Biochemist: The target is the molecular chaperone GroEL from an unclassified Roseovarius, possibly just one domain of it.

Target sequence: MSNALNGFFDAWSETDPAGQLILIAKAVAKNARYADPRTDGVEGVEDIAAYVAQFAQMAPGATAEVIASETRDGVTRATVRFAMPGGMEQLGQYFAETDAAGLLTRIVGFKGTGGE

Starting nanobody, numbered sequentially along the chain: QVQLQESGGGLVQAGGSLRLSCAASGTISSDNIGGWYRQAPGKERELVASITSSGFAAYADSVKGRFTISRDNAKNTVYLQMNSLKPEDTAVYYCAVGELGRLNSGDYFDYWGQGTQVTVSS

Backbone model:
């Protein structure tokens, strides 16, 4: 059950804010909450889309791809590869929850894959 | 089913303005996203703007600051105000609406209009 999470990270690869908004709106629940090392938390489609747009401006041409995931008891653990145009890559570990419709309700990201 | 009908296209001189309307008939979920695409001859279809049902909008860089997407939910209508038009804005403009609130793997949008021609002369 990774369609919503894949769609969510597709927005991080999208360069166009109009497309970013669509991808976020289709992946997350209305009151979804997102957090990572750069933010204590962002809530809702509009604020999450704005955060993704800021990322795209700070890291032009970056892509994000879910390269592994597994789900247990409604929680998905995913490894996401962020790639920069110059060849630099970074991994993140993300934990996500979904509602009954399969939309993301909470996404929390960490640098690396653990132990760092 | 839902049908979308565009209006407001036409011929305008560079620097001019046009307002496109996209009226929806039929029943659409109140949780939806609207959008405008354009396609110039020989080019791929390009997303111009998108708007949530709450009115939050986002734009392609090529039109930001010149175009404004808006909507009137009571009329099931999405608008595109196009100002400071340039010859490169010449295209067929399509409106689209996608229903939200459920996971699906389909296209961004569920319903499409027939398109309206916008021609900007220099």
């Amino acid at each position: 059950m990774s369609n919503a999470l894949n769609g969510f990270f597709d927005a991080w690869s999208e360069t166009d804010p109009a497309g970013q908004l669509i991808l976020i709106a289709k992946a997350v629940a209305k009151n979804a909450r997102y957090a990572d090392p750069r933010t204590d938390g962002v809530e809702g489609v509009e604020d999450i889309a704005a955060y993704v747009a800021q990322f795209a401006q700070m890291a032009p041409g970056a892509t994000a791809e879910v390269i592994a995931s597994e789900t247990r008891d409604g929680v998905t653990r995913a490894t996401v590869r962020f790639a920069m145009p110059g060849g630099m890559e970074q991994l993140g570990q993300y934990f996500a929850e979904t509602d009954a419709a399969g939309l993301l309700t909470r996404i929390v990201g960490f640098k690396g894959t653990g132990g760092e | 089913q839902v049908q979308l009908q565009e209006s407001g296209g036409g011929l305008v001189q560079a620097g001019g303005s046009l307002r496109l309307s996209c009226a929806a008939s039929g029943t659409i979920s109140s949780d939806n996203i609207g959008g405008w695409y354009r396609q110039a001859p020989g080019k791929e279809r390009e997303l111009v703007a998108s708007i949530t049902s709450s009115g939050f909008a986002a734009y392609a860089d090529s039109v930001k600051g010149r175009f404004t997407i808006s909507r009137d939910n009571a009329k099931n209508t999405v608008y595109l105000q196009m100002n400071s038009l340039k010859p490169e804005d010449t295209a067929v403009y399509y409106c689209a609406v996608g229903e939200l609130g459920r996971l699906n793997s389909g296209d961004y949008f569920d319903y499409w209009g027939q398109g309206t021609q916008v021609t900007v002369s220099s």

Structural biologist: All the structures and binding outcomes here come from computation, not measurement.

Biochemist: What do A58I and L103G do to the nanobody?

Structural biologist: They are expected to hurt badly. Originally, A58 in CDR2 sits against target P17 and L21, while L103 in CDR3 meets target A4, G102 and L103. One edit adds bulk and the other removes a hydrophobic side chain, but the variant has no reliable pose to show which matters.

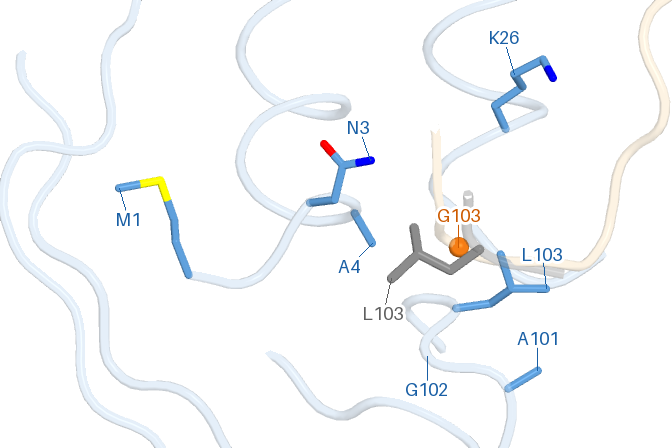
Binder edit L103G near target A4, G102 and L103, with the old side chain gray, the new one orange and target residues blue. Throughout, dashed lines are the polar contacts of just the one model drawn; the text counts only contacts that most of the models share.

Biochemist: Suppose L103G comes with F56R in CDR2 instead.

Structural biologist: That variant is also predicted to bind far worse, and cannot be placed with confidence. The ring of F56 normally covers target L21 and E46. Arginine might pair with the glutamate, but would presumably suit the leucine poorly.

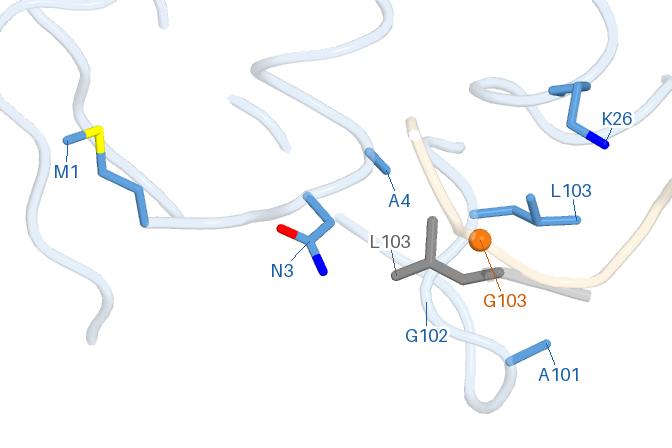
Binder edit L103G beside target A4, K26, G102 and L103.

Biochemist: How about I33V in CDR1 with G101M in CDR3?

Structural biologist: The pair is computed to be strongly unfavorable. I33 rests on target L21 and I22, and G101 only grazes target A101 and L103. Valine may fall short, or methionine may crowd the loop; no dependable pose emerges to settle it.

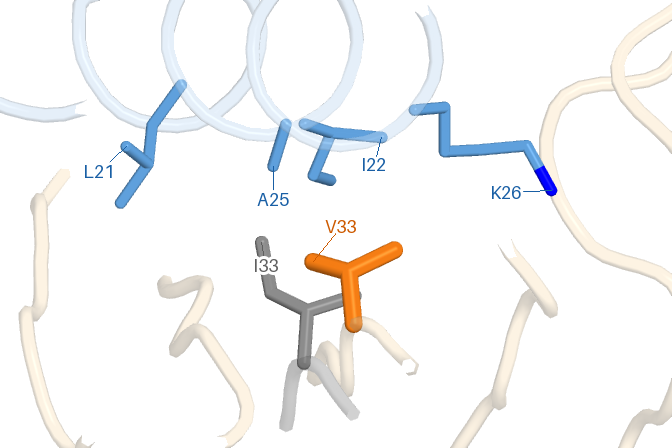
Binder edit I33V with target L21, I22, A25 and K26.

Biochemist: And T52L in CDR2 with L103V?

Structural biologist: These are expected to enhance affinity, and the variant becomes the working design. Threonine touches target L21, whereas leucine also reaches target V45, plausibly covering more hydrophobic surface. V103 gives up target A4 but retains target G102 and L103. Neither edit can take sole credit.

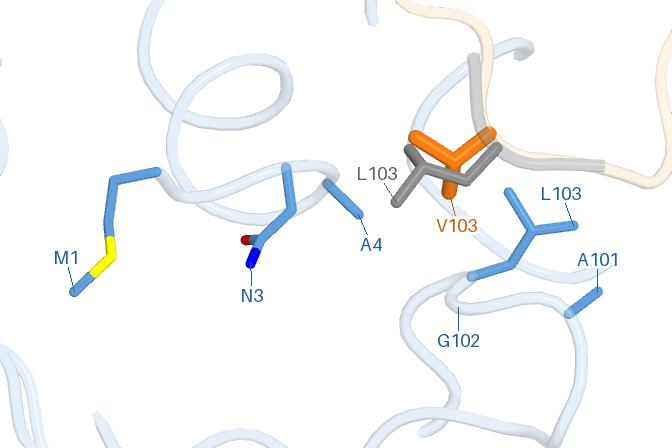
Binder edit L103V near target A4, G102 and L103.

Biochemist: From there, what happens with A58V and V103E?

Structural biologist: Predicted binding is much worse. V58 adds target A18 to alanine's contacts, but binder S50 stops packing against that residue. E103 exchanges its packing on target G102 and L103 for a backbone hydrogen bond to target A101. A charge probably suits that nonpolar patch poorly.

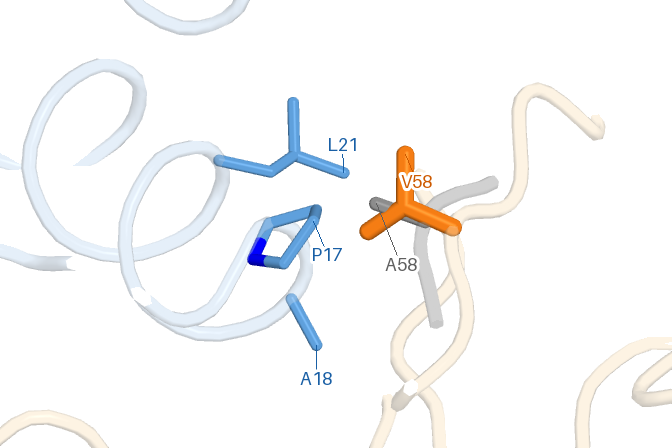
Binder edit A58V against target P17, A18 and L21.

Biochemist: What about A58I with its CDR2 neighbor Y59W?

Structural biologist: They are expected to reduce affinity sharply. Like valine, I58 reaches target A18 while binder S50 loses its packing there, suggesting little spare room. W59, like the tyrosine, only skims target P17 and A18, and now D16 too. Binder D31 also leaves target K30.

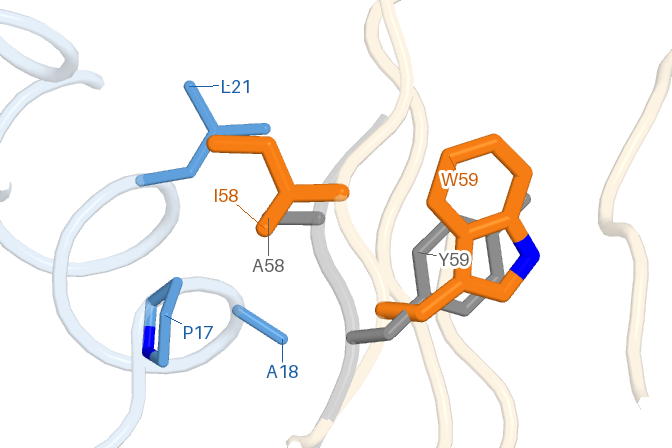
Binder edits A58I and Y59W near target P17, A18 and L21.

Biochemist: How do two tyrosines fare, I33Y and S54Y?

Structural biologist: They are expected to hurt. Y33 keeps target I22 but swaps L21 for K26, and Y54 in CDR2 leans on target E46 where serine made a hydrogen bond. Binder L47 loses target I22, and binder L52 shifts from target V45 to A25. New hydrogen bonds from CDR3 to target E14 and K26 apparently don't compensate.

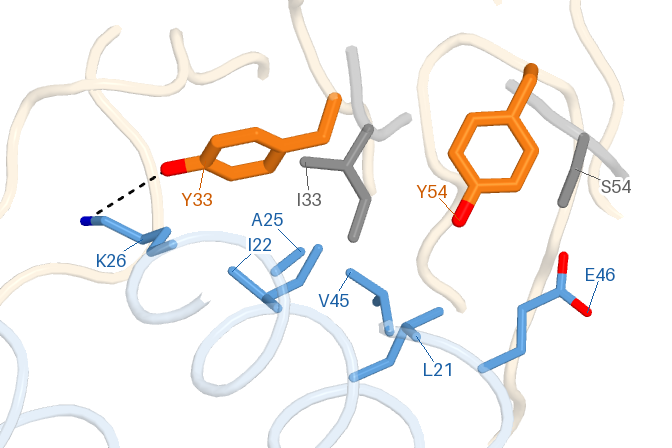
Binder edits I33Y and S54Y among target L21, I22, K26 and E46.

Biochemist: What comes of L52G with L100K in CDR3?

Structural biologist: The result is computed to be highly unfavorable. L52 loses target L21 and V45, and L100 loses target A25 and K26. The nanobody adopts a different pose, with G52 just brushing target D16 and A18, and K100 target Q57. Both leucines may help anchor the original arrangement.

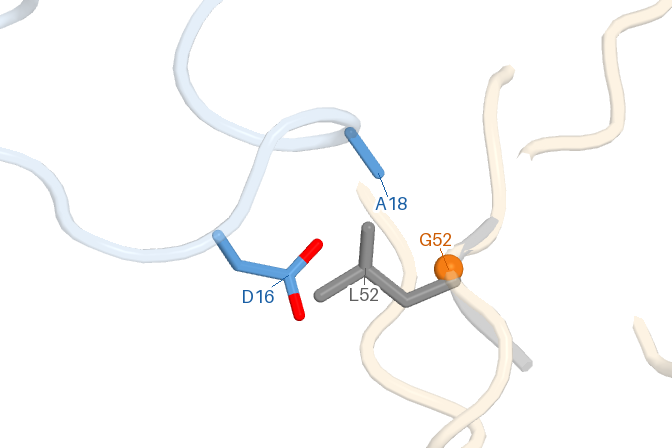
Binder edit L52G near target D16 and A18, with the old binder laid onto the new pose.

Biochemist: And L52Y together with Y59N?

Structural biologist: This variant is predicted to bind better, so both edits enter the working design. Y52 keeps target V45 and trades L21 for E46; a ring with a polar tip plausibly suits that mixed surface. N59 remains peripheral, near target D16, P17 and A18, while framework D61 gains a backbone hydrogen bond to target D16. Either edit could be responsible.

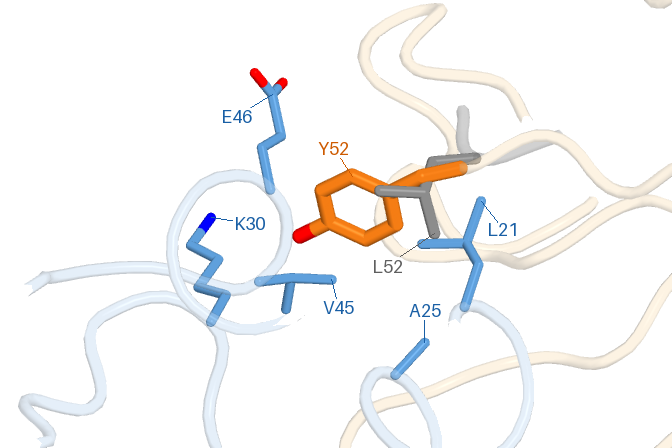
Binder edit L52Y with target L21, V45 and E46.

Biochemist: Where do D31S in CDR1 and Y52K take that design?

Structural biologist: Toward much weaker predicted binding, with no trustworthy pose. D31 hardly touches target K30 in the working design, whereas Y52 lies against target V45 and E46. Losing the ring seems the likelier cause, although lysine complements the glutamate's charge.

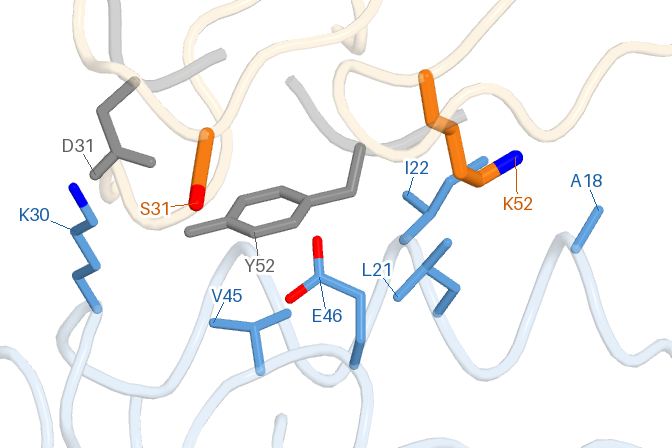
Binder edits Y52K and D31S near target K30, V45 and E46.

Biochemist: What is the prediction for I51T in CDR2 with L100G?

Structural biologist: They are expected to hurt severely, and the pose becomes uncertain. Glycine removes the side chain lying on target A25 and K26. I51 has only a glancing contact with target L21, though it could support the nanobody's own fold.

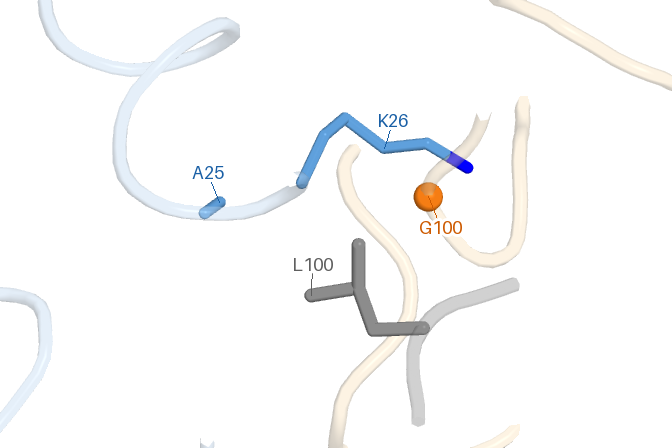
Binder edit L100G by target A25 and K26, with the variant laid onto the earlier design's pose.

Biochemist: How does Y52T with F56W compare?

Structural biologist: It is predicted to bind far worse. The restored threonine touches target L21 and hydrogen-bonds to E46, but loses tyrosine's contact with V45. W56 meets target L21 and E46 just as phenylalanine does. The hydrogen bond may be a poor substitute for the ring's packing.

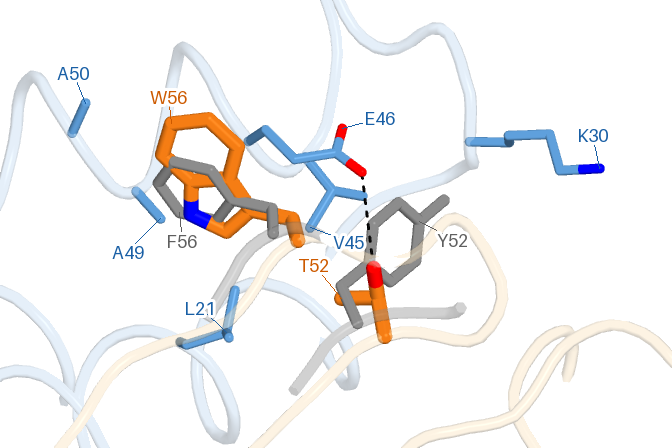
Binder edits Y52T and F56W around target L21, V45 and E46.

Biochemist: What about R102Y and V103R, both in CDR3?

Structural biologist: Together they are computed to be unfavorable. R102 scarcely touches the target, while Y102 meets target N3, A4 and G7 and makes a backbone hydrogen bond to K26. Binder D31 also gains a salt bridge to target K30. However, R103 abandons valine's packing and puts a positive charge near target K26, probably a repulsion. Binder I33, Y52 and L100 each lose an existing contact too, though I33 and Y52 pick up target A25.

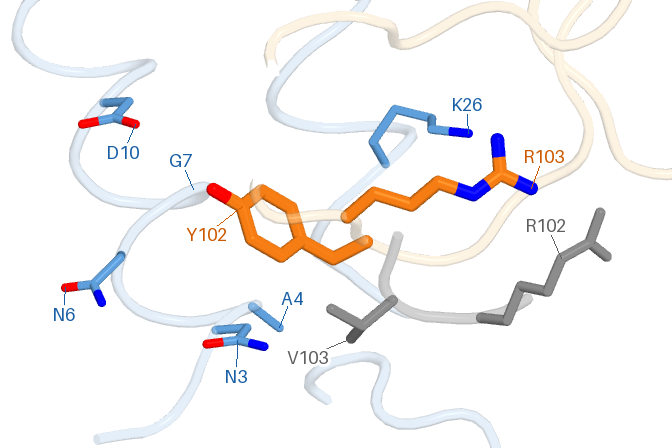
Binder edits R102Y and V103R near target N3, A4, G7 and K26, with the old binder laid onto the new pose.

Biochemist: And F56W with A57F next door?

Structural biologist: That pair is expected to reduce affinity. W56 keeps target L21 and E46 and adds A50, while F57, like alanine, stays at the fringe of target L21. The contacts don't explain the decline.

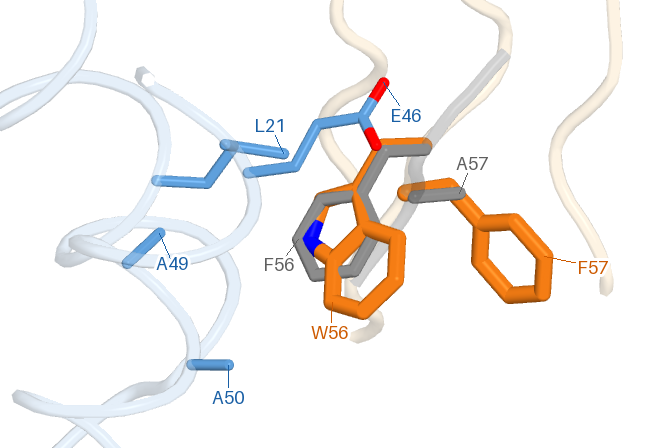
Binder edits F56W and A57F beside target L21, E46 and A50.

Biochemist: What do F56Y and V103I do?

Structural biologist: Predicted affinity is essentially unchanged, and the working design stays. Y56 adds target A50 and I103 adds target A4, each keeping its old contacts. Meanwhile, binder Y52 moves from target E46 to L21, and binder A58 loses target L21. The gains and losses may cancel.

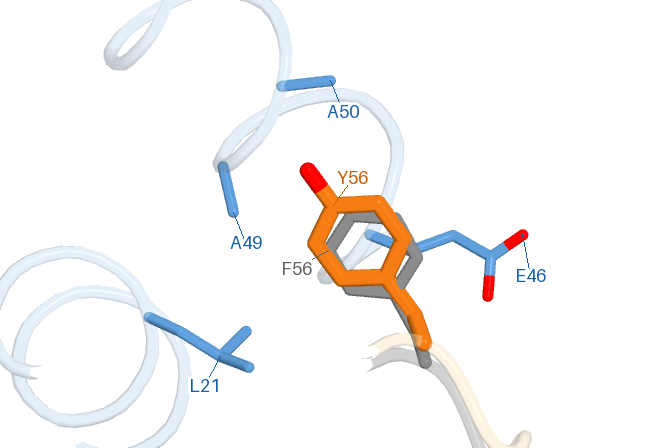
Binder edit F56Y with target L21, E46 and A50.

Biochemist: How about Y52K with F109I in CDR3?

Structural biologist: They are expected to hurt greatly, leaving no convincing pose. Two rings disappear, Y52 from target V45 and E46, and F109 from target I22. Both variants carrying K52 fare this way, which casts suspicion on lysine without isolating it.

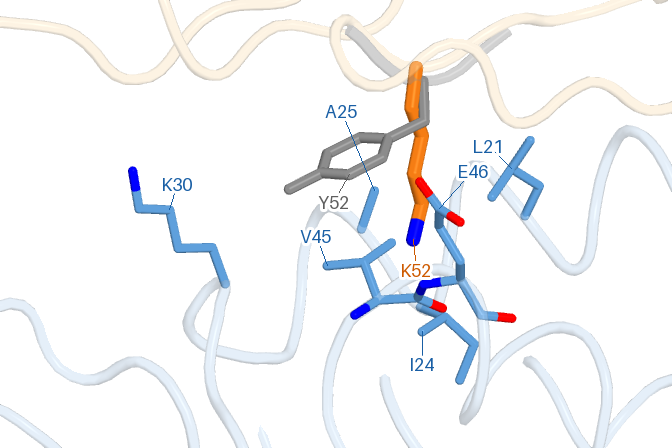
Binder edit Y52K near target V45 and E46, with the variant laid onto the earlier design's pose.

Biochemist: Which design comes out best overall?

Structural biologist: The one carrying T52Y, Y59N and L103V relative to the start. It is predicted to bind far better than the starting nanobody, with a confidently modelled interface.

Final sequence: QVQLQESGGGLVQAGGSLRLSCAASGTISSDNIGGWYRQAPGKERELVASIYSSGFAANADSVKGRFTISRDNAKNTVYLQMNSLKPEDTAVYYCAVGELGRVNSGDYFDYWGQGTQVTVSS

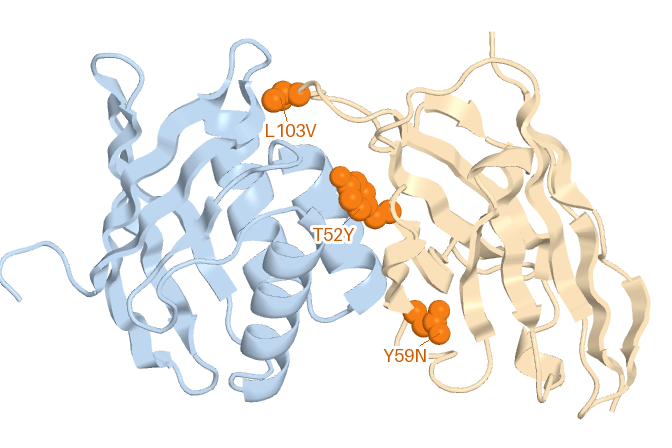
The whole final complex, with the target pale blue, the binder pale orange and side chains that differ from the start as orange spheres.

Biochemist: So what does this target want from a binder?

Structural biologist: The predictions favor hydrophobic cover for the target helix running from P17 to K26. Binder I33, L47, F56, A58, L100, Y108 and F109 supply it, with hydrogen bonds from binder S50 to the backbone of target A18, and from the backbones of binder E99 and Y108 to target K26. At target V45 and E46, they favor a large uncharged residue at binder position 52, preferably tyrosine, alongside a hydrogen-bonding serine at 54 and phenylalanine or tyrosine at 56. Binder position 58 seems best kept small, and 103 aliphatic, such as valine or isoleucine.

They disfavor glycine or charged residues at binder positions 52, 100 and 103, branched side chains at 58, and arginine or tryptophan at 56. Since every variant carries two edits, these preferences are inferences, but extra contacts repeatedly come with worse predicted binding when existing packing is lost.